Minibinder Design Against a DUF2599 Domain from Gardnerella vaginalis

Our target is a DUF2599 domain-containing protein from Gardnerella vaginalis, and the chain shown may be one domain of it: MTSSQIDSWVNDPKQNIYGHSREDVIAYLRANYNPSYSFMSESKSSTWSNRWFSSGKWINRSGLVSLSLMPTDWVTVPHAAHATGPKAWETVKSRFGNDKEWRKYPWADESMLGQFKCHVGYGKLKVPYNLEPSREHFNPITCN

The binder is a 63-residue minibinder, and this is where it starts: MIEKSEDDYYLYHFKVFDKDGKPVDDFFVITKNKPSDVKKIEKFIEFFKSHGFSIELNIFKVD

Folding the sequences together gives this model.
């Protein structure tokens, strides 16, 4: 994907319907195209990252507030996910679980975990993991 | 026209629409262009279609 193709895609509202930034696309390519990239990236260049997620932030998906998580191989590889999945979730809940976006909904603890587990089932086939606290019930096919 | 190589990586951007044509999700898949990789993408599209969704797909070569 060339710089020009990234810019064209990012700026086309028919393609980029959920408003991914140029930086999000580059971070996704680095995290998923070059596995050696990992958590060794500089923490000062990223707002939140750890062993399990290369990024995490609240986004607005056409008026719907979503927690967007970019998982690493520590989450997406089936053997590693089985071994470390609960720890991965603990880091998400610790960082974001007291945020107003999450606490607004009394069902969010259960629903956010359900959406996360649903996404983990897809591994790398459906990323980033977008988790929406406003959804009391989610579609098990889209995981939202 | 640029031909795809089996060893090159490609970014697939999936746009998911419900049965009424309303956008409900999007996501990315990175994979190679081997026949087995292409078959996985086709099966994933068929999986969503079998559950009442439609897919629009954009494909970009990863440099």
């Amino acid at each position: 994907m060339t710089s020009s193709q990234i810019d064209s895609w990012v700026n086309d509202p028919k393609q980029n319907i959920y408003g991914h930034s140029r930086e999000d696309v580059i971070a996704y390519l680095r995290a998923n195209y070059n596995p050696s990239y990992s958590f060794m990236s500089e923490s000062k260049s990223s707002t939140w990252s750890n062993r399990w997620f290369s990024s995490g932030k609240w986004i607005n998906r056409s008026g719907l507030v979503s927690l967007s998580l970019m998982p690493t191989d520590w989450v997406t590889v089936p053997h590693a996910a089985h071994a470390t999945g609960p720890k991965a979730w603990e880091t998400v809940k610790s960082r974001f679980g007291n945020d107003k976006e999450w606490r607004k909904y009394p069902w969010a603890d259960e629903s956010m975990l359900g959406q996360f587990k649903c996404h983990v089932g897809y591994g790398k086939l459906k990323v980033p993991y977008n988790l929406e606290p406003s959804r009391e019930h989610f579609n098990p096919i889209t995981c939202n | 026209m640029i031909e795809k190589s089996e060893d090159d990586y490609y970014l697939y951007h999936f746009k998911v629409f419900d049965k009424d044509g309303k956008p409900v999700d999007d996501f990315f898949v990175i994979t190679k262009n081997k026949p087995s990789d292409v078959k996985k993408i086709e099966k994933f599209i068929e999986f969503f279609k079998s559950h009442g969704f439609s897919i629009e797909l954009n494909i970009f070569k990863v440099d």

The site on the target is mixed. Helices contribute W9, Y28, L29, Y33 and Y122, which are largely aromatic or greasy. Loops add L125, V127, P128 and I141, also nonpolar, along with the positive K124 and K126. A strand brings one more positive charge, R61, and Q15 and N16 offer polar groups. A binder here has to satisfy both grease and charge.

Everything that follows, structures and binding outcomes alike, is computed from predicted models; none of it has been measured. The starting design has no reliably modelled pose on the target, so we begin without a contact map. It is our first incumbent, and each variant is compared with the incumbent of its moment.

1. The first variant carries D26->V/N58->Y. D26 sits in the binder's second strand and N58 in its third, and neither has a contact we can trust beforehand. The variant is predicted to bind worse, so the starting design remains the incumbent. No dependable pose appears afterwards either. One substitution trades a negative charge for a greasy side chain, which may suit a site with positive residues poorly, but the contacts cannot confirm it.

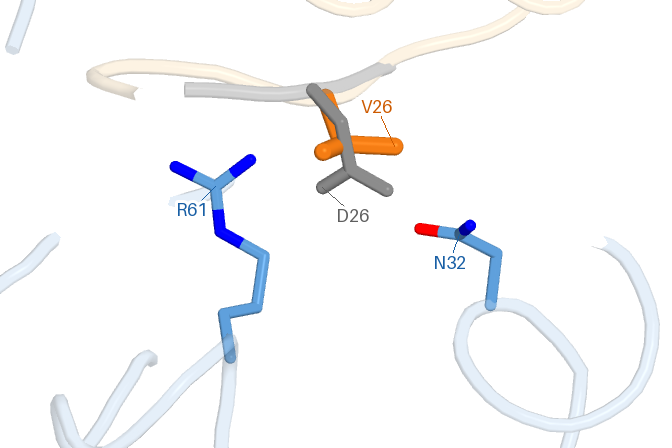
Binder substitution D26->V, old side chain gray and new one orange, near target residues N32 and R61 in blue, with the old binder laid onto the new pose. In every panel, a dashed line is a polar contact in that particular model; some don't hold up in repeat predictions, and the text doesn't count them.

2. Next comes D25->L/N58->I/V62->N, touching the second strand, the third strand and the C-terminal loop. Again the old residues have no readable contacts. This combination is predicted to be deleterious, and the incumbent stays. The new side chains cannot be placed with confidence. Losing the negative charge at 25 is one possible cause, though three substitutions move together.

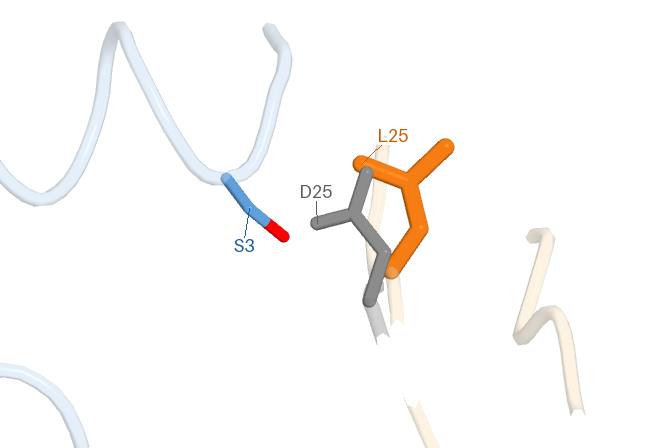
Binder substitution D25->L beside target residue S3, with the old binder laid onto the new pose.

3. What if the charge at 25 is kept? This variant has D25->E/F27->Y, both in the second strand. Glutamate is a longer acid, and tyrosine is phenylalanine with a hydroxyl added. Even these conservative substitutions are predicted to bind worse than the incumbent, which is retained. The pose is still unreliable, so the model does not tell us whether length at 25 or polarity at 27 matters more.

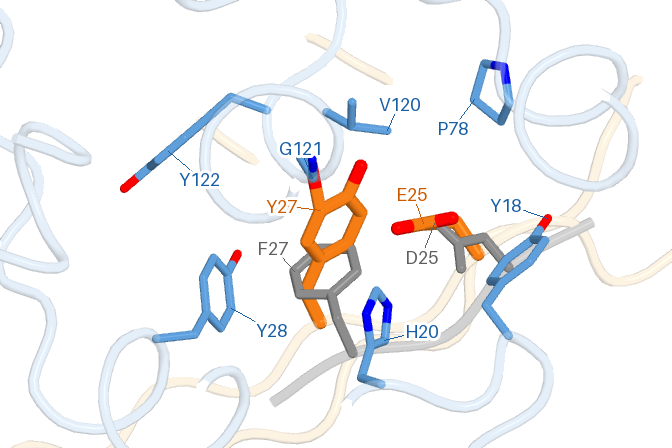
Binder substitutions D25->E and F27->Y near target residues Y18, H20, Y28, P78, V120, G121 and Y122, with the old binder laid onto the new pose.

4. Here we have D26->F/F27->I/F53->A: two neighbours in the second strand and a loop residue near the C-terminal end. The old contacts remain unknown. The outcome is predicted to be deleterious, and the starting design goes forward once more. The set removes a charge and two aromatic rings, any of which could matter, but there is no trustworthy interface in which to check.

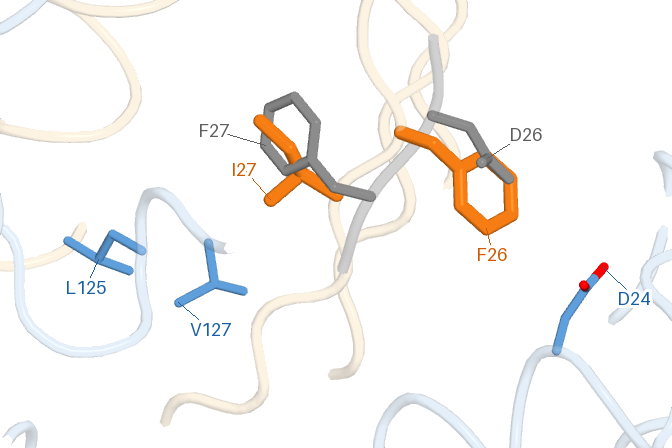
Binder substitutions D26->F and F27->I near target residues D24, L125 and V127, with the old binder laid onto the new pose.

5. The fifth variant combines K15->A/F28->Q/F53->L, spread over the first strand, the second strand and the loop. None of the old side chains has a dependable contact. The variant is predicted to bind worse, and the incumbent is unchanged. Swapping an aromatic residue for polar glutamine at 28 may cost nonpolar contact, but no reliable pose supports or rules that out.

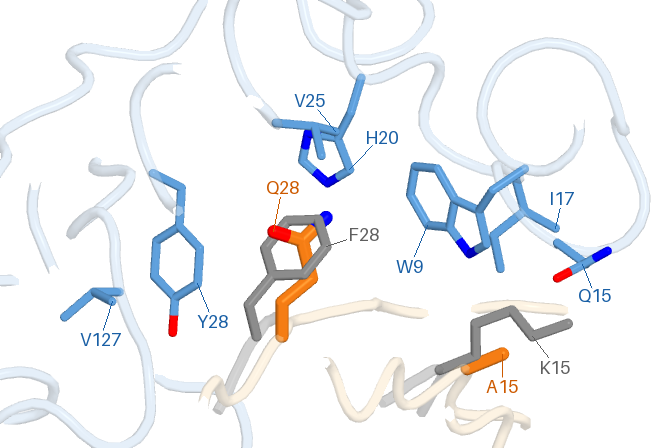
Binder substitutions F28->Q and K15->A near target residues W9, Q15, I17, H20, V25, Y28 and V127.

6. D26 comes up again, now as D26->S/F60->I. Serine is small and polar but uncharged; isoleucine at 60, in the third strand, is greasy but not aromatic. The prediction is again deleterious, and we keep the starting design. With valine, phenylalanine and now serine tried at 26, the shared feature is a lost negative charge. That fits, although every one of them had company.

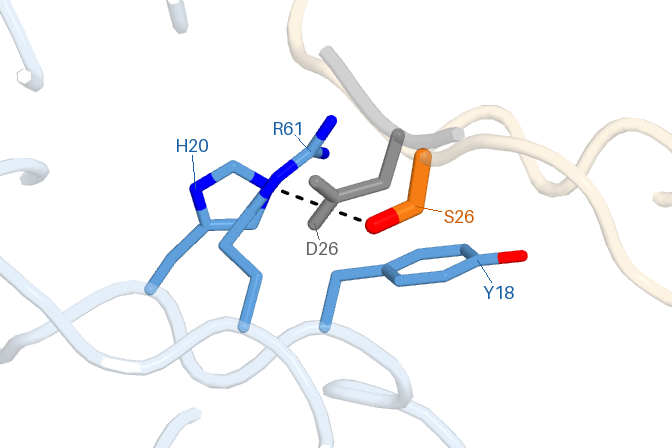
Binder substitution D26->S near target residues Y18, H20 and R61.

7. This variant stays within the second strand: F27->W/I30->L. Both substitutions preserve nonpolar character, one with a larger aromatic ring and the other with a rearranged aliphatic chain. It is predicted to be neutral, so the incumbent holds its place. There are still no contacts to interpret, but keeping the chemistry similar may be why little changes.

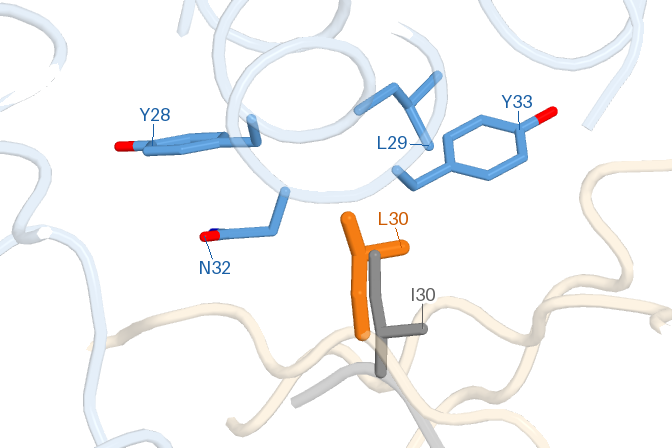
Binder substitution I30->L near target residues Y28, L29, N32 and Y33.

8. Now we turn to the first helix, with F44->M/F47->K. Neither phenylalanine has a readable contact in the incumbent. The pair is predicted to be strongly beneficial, and this variant becomes the new incumbent. A confident pose now emerges: M44 rests against target Y122 and L125, while K47 lies along I141. Methionine's flexible, nonpolar chain plausibly suits that first pair. We cannot divide the gain between the two substitutions.

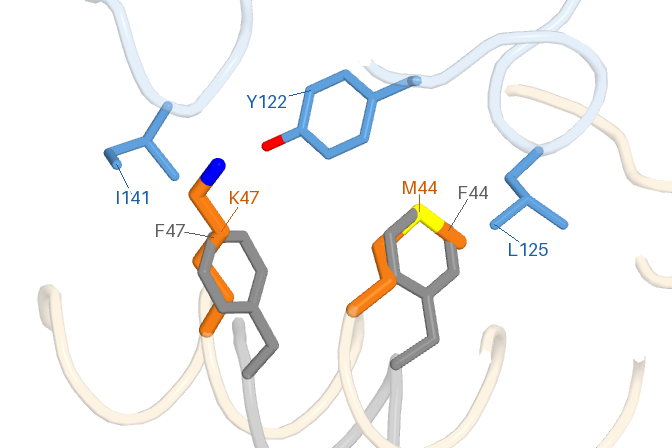
Binder substitutions F44->M and F47->K near target residues Y122, L125 and I141.

9. With a pose in hand, old contacts can be named. The variant is H13->R/I41->V/F48->M. In the first strand, H13 sits against target W9; in the helix, I41 only grazes L125, while F48 covers I141 and T142. The result is predicted to be far worse, so the incumbent from the previous paragraph stays. The confident pose is gone. Loss of the aromatic ring at 48 may contribute, but the trio cannot be separated.

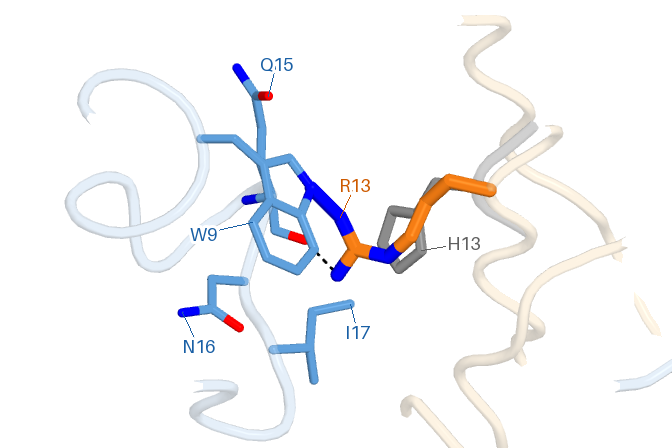
Binder substitution H13->R near target residues W9, Q15, N16 and I17.

10. Consider Y9->H/H51->M. Y9, in a loop, lightly brushes target N32 and Y33, and H51, in the helix, leans on I141. This variant is predicted to be strongly deleterious, and the incumbent carries on. Yet H9 makes a fuller contact with Y33, and M51 still reaches I141. The contacts do not explain the drop, a useful reminder that a tidy local picture can coexist with a poor prediction.

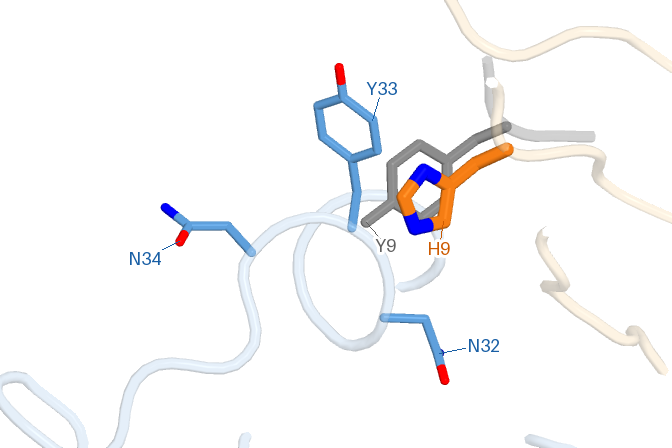
Binder substitution Y9->H near target residues N32, Y33 and N34.

11. The next pair is D37->I/V62->L. At the start of the helix region, D37 has a marginal contact with target K124, while V62 in the C-terminal loop nestles against L29. The combination is predicted to bind worse, and we do not adopt it. I37 has no lasting contact, whereas L62 spreads over M1, L29 and Y33. Removing an acid near a lysine could outweigh the added grease, but that is only an inference.

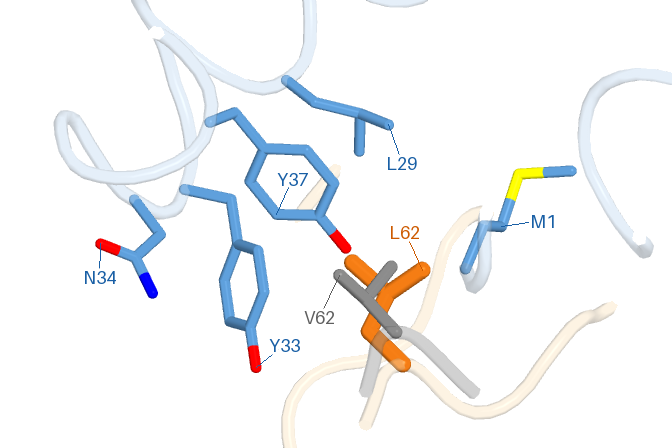
Binder substitution V62->L near target residues M1, L29, Y33, N34 and Y37.

12. Three regions change in K4->L/H13->D/P23->Q. K4, in a loop, has no steady target contact; H13 sits against W9; P23, in another loop, makes a hydrogen bond to Y18 through its backbone. This variant is predicted to be beneficial, and it replaces the incumbent. The pose shifts: D13 hydrogen-bonds to Y18, the backbone of Q23 bonds to S62, and D26 gains a hydrogen bond to N16. L11 trades L29 for W9, Y9 reaches M1, and K15 loses its contacts. The added polar bonds may help, with no single substitution isolated.

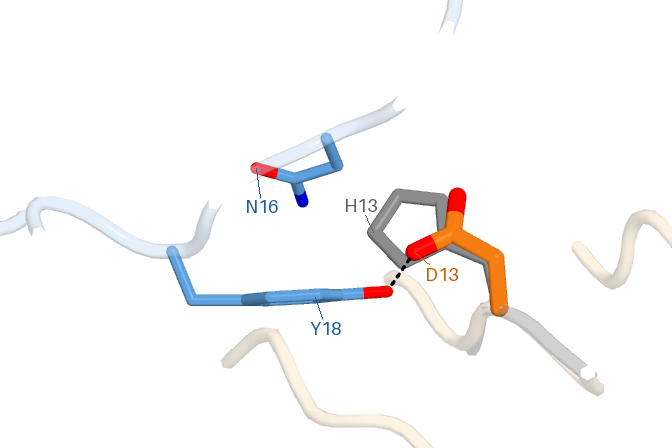
Binder substitution H13->D near target residues N16 and Y18, with the old binder laid onto the new pose.

13. Working from that new incumbent, we try Y9->L/S36->E/D63->N. Y9 covers target M1, S36 has no steady contact, and D63, at the C-terminus, brushes Q5 and S8. The prediction is neutral, and the incumbent stays. L9 settles on Y33 instead, E36 remains free of the target, and N63 lightly meets T2 and Q5. One nonpolar contact replacing another at position 9 is consistent with so little change.

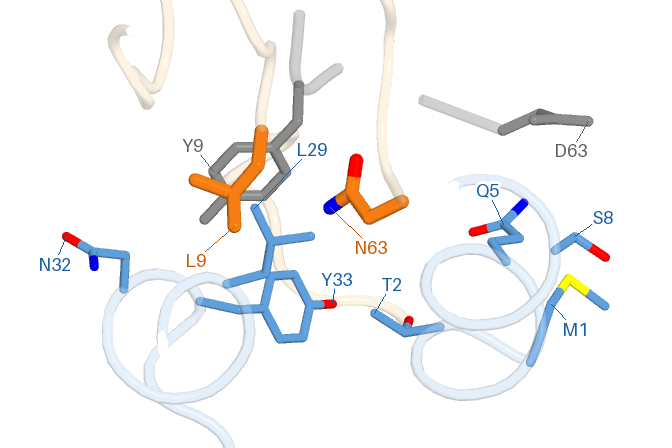
Binder substitutions Y9->L and D63->N near target residues M1, T2, Q5, S8, L29, N32 and Y33.

14. F28 returns, in F28->L/H51->N. In the incumbent, F28's ring lies among target Y18, Y28, V127 and P128, and its backbone pairs with that of V127; H51 rests on I141. The variant is predicted to be far worse and is set aside. L28 keeps the backbone pairing but loses the side-chain contacts, while N51 still meets I141. The pose also shifts, dropping the D13 bond to Y18 and the D26 bond to N16. Leucine lacks the aromatic ring, a likely part of the cost.

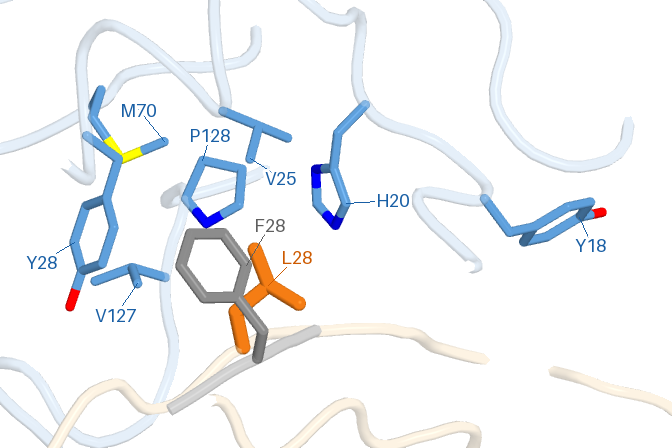
Binder substitution F28->L near target residues Y18, H20, V25, Y28, M70, V127 and P128.

15. The same position goes smaller still in F28->S/K40->H. F28 has the contacts just described, and K40 in the helix only skims L125. Again the variant is predicted to be strongly deleterious, leaving the incumbent in place. S28 retains just the backbone pairing with V127. H40 rests more fully on L125, and D37 forms a salt bridge with K124, yet neither gain rescues the prediction. A small, polar serine probably cannot replace the ring's nonpolar contact.

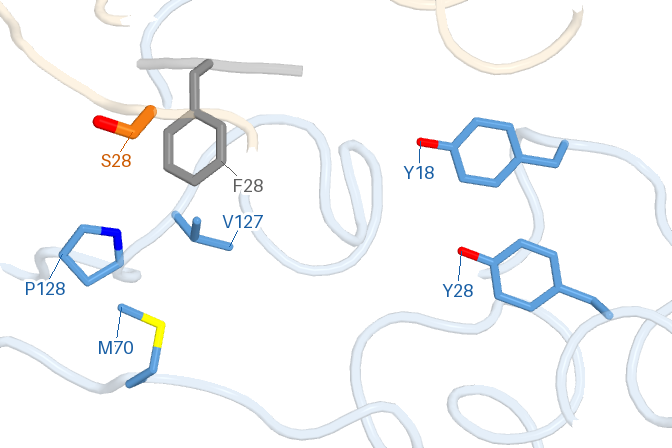
Binder substitution F28->S near target residues Y18, Y28, M70, V127 and P128.

16. This one is M1->L/I59->P/D63->N. M1 and I59 have no steady target contact, and D63 touches Q5 and S8 only lightly. Even so, the variant is predicted to be far worse, and the incumbent is kept. L1 and P59 still lack contacts, N63 just reaches M1, and the pose shifts, losing D13 to Y18 and D26 to N16. Proline in the third strand may disturb the fold, since its backbone lacks the usual NH.

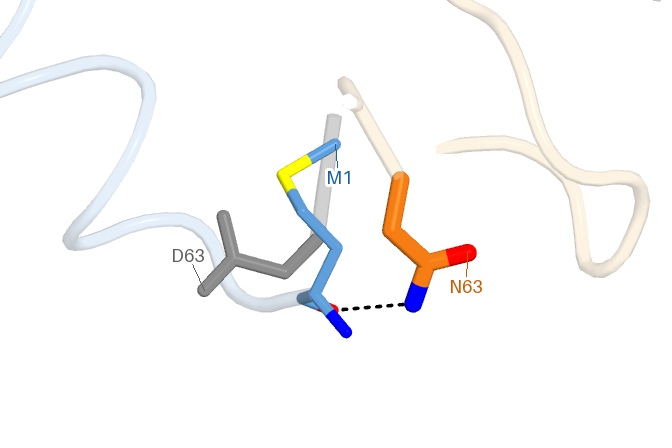
Binder substitution D63->N near target residue M1, with the old binder laid onto the new pose.

17. Now D26->M/F28->L/D63->Q. D26 is busy in the incumbent: a hydrogen bond to N16, contact with Y18 and a salt bridge with R61. F28 fills its aromatic pocket, and D63 grazes Q5 and S8. The combination is predicted to be strongly deleterious, so nothing is carried forward. M26 moves onto I17 and bonds to Y18 through its backbone; L28 turns to W9 and H20 while keeping its V127 pairing; Q63 has no steady contact. Methionine cannot supply the charge that paired with R61.

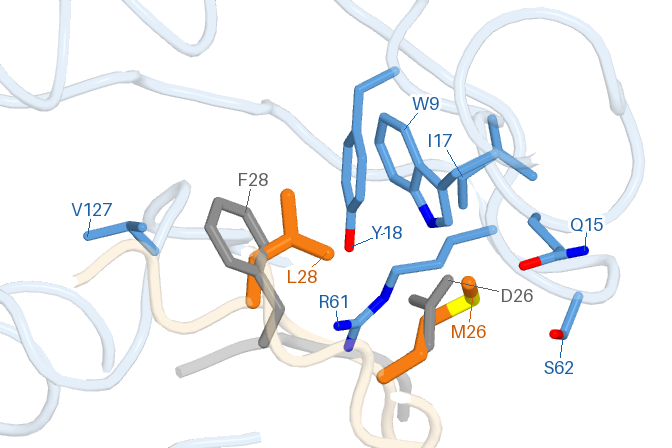
Binder substitutions F28->L and D26->M near target residues W9, Q15, I17, Y18, R61, S62 and V127.

18. D26->M is tried again beside different partners, in D26->M/F27->L/F60->E. D26 has the polar contacts just named, F27 covers target L125 and K126, and F60 in the third strand scarcely reaches Q15. The variant is predicted to bind far worse, and the incumbent survives. No trustworthy pose remains. Losing the acid at 26 is again a plausible contributor, though the ring lost at 27 and the charge added at 60 are confounded with it.

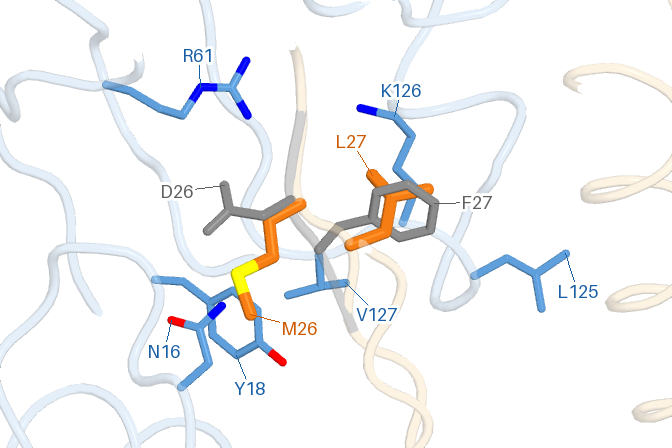
Binder substitutions D26->M and F27->L near target residues N16, Y18, R61, L125, K126 and V127, with the variant laid onto the earlier design's pose.

19. Finally, three neighbours change at once: F27->L/F28->W/V29->I. F27 lies on L125 and K126, F28 sits among Y18, Y28, V127 and P128, and V29 meets L125. The prediction is strongly deleterious, and the incumbent is unchanged. The confident pose disappears. All three new residues are nonpolar, so greasiness alone is evidently not enough; the bulkier tryptophan may fit poorly at 28, but the set does not isolate it.

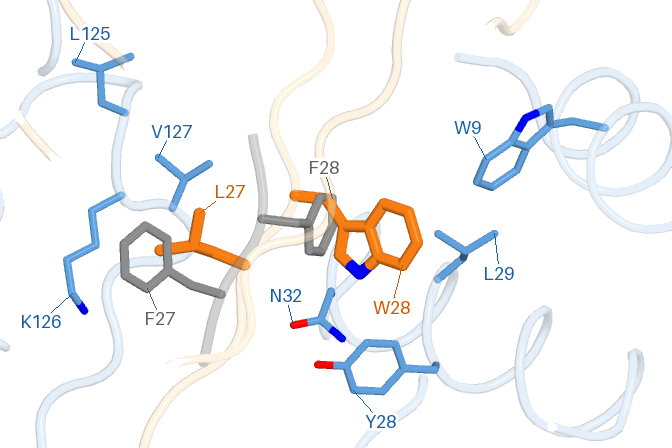
Binder substitutions F28->W and F27->L near target residues W9, Y28, L29, N32, L125, K126 and V127.

The overall best is therefore the variant from paragraph 12, which carries F44->M/F47->K and K4->L/H13->D/P23->Q together. It is predicted to bind far better than the starting design: MIELSEDDYYLYDFKVFDKDGKQVDDFFVITKNKPSDVKKIEKMIEKFKSHGFSIELNIFKVD

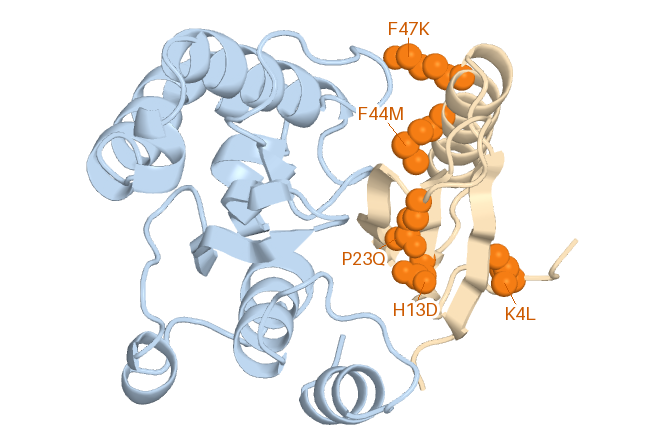
The whole final complex, target pale blue and binder pale orange, with the side chains that differ from the start shown as orange spheres.

So what does this target want from a binder? The predictions favor a second strand that presents both acid and grease. D25 forms salt bridges with target R61 and K126, and D26 pairs with R61 while also bonding to N16. Every replacement tried at 26 lowers the prediction, and all of them remove the charge, although each came with other substitutions. At 25, even glutamate appears in a worse variant, so aspartate is the safer choice.

Beside them, F28 carries the clearest aromatic role, against Y18, Y28, V127 and P128. Glutamine, leucine, serine and tryptophan all appear there in worse variants, which favors keeping phenylalanine. F27 and V29 cover L125, and I30 meets L29 and Y33. These positions favor nonpolar side chains, with some tolerance hinted at by the neutral F27->W/I30->L pair, tested before a pose was available.

On the helix, M44 serves Y122 and L125, while K47, F48 and H51 gather around I141, joined by F53 from the loop. The predictions favor keeping this cluster, although H51's replacements held their contact and still sat in poor variants. In the first strand and its neighbouring loops, L11 on W9, D13 bonded to Y18 and the backbone of Q23 bonded to S62 complete the picture. Position 9 looks more forgiving: leucine sits in a neutral variant, histidine in a much worse one.

What to avoid, on these predictions, is stripping the acids that face R61 and K126, shrinking or enlarging the ring at 28, or putting proline in the third strand. That last caution rests on one combined variant. Most substitutions here travelled in company, so single changes at 26, 28 and 13 would be the most informative next comparisons.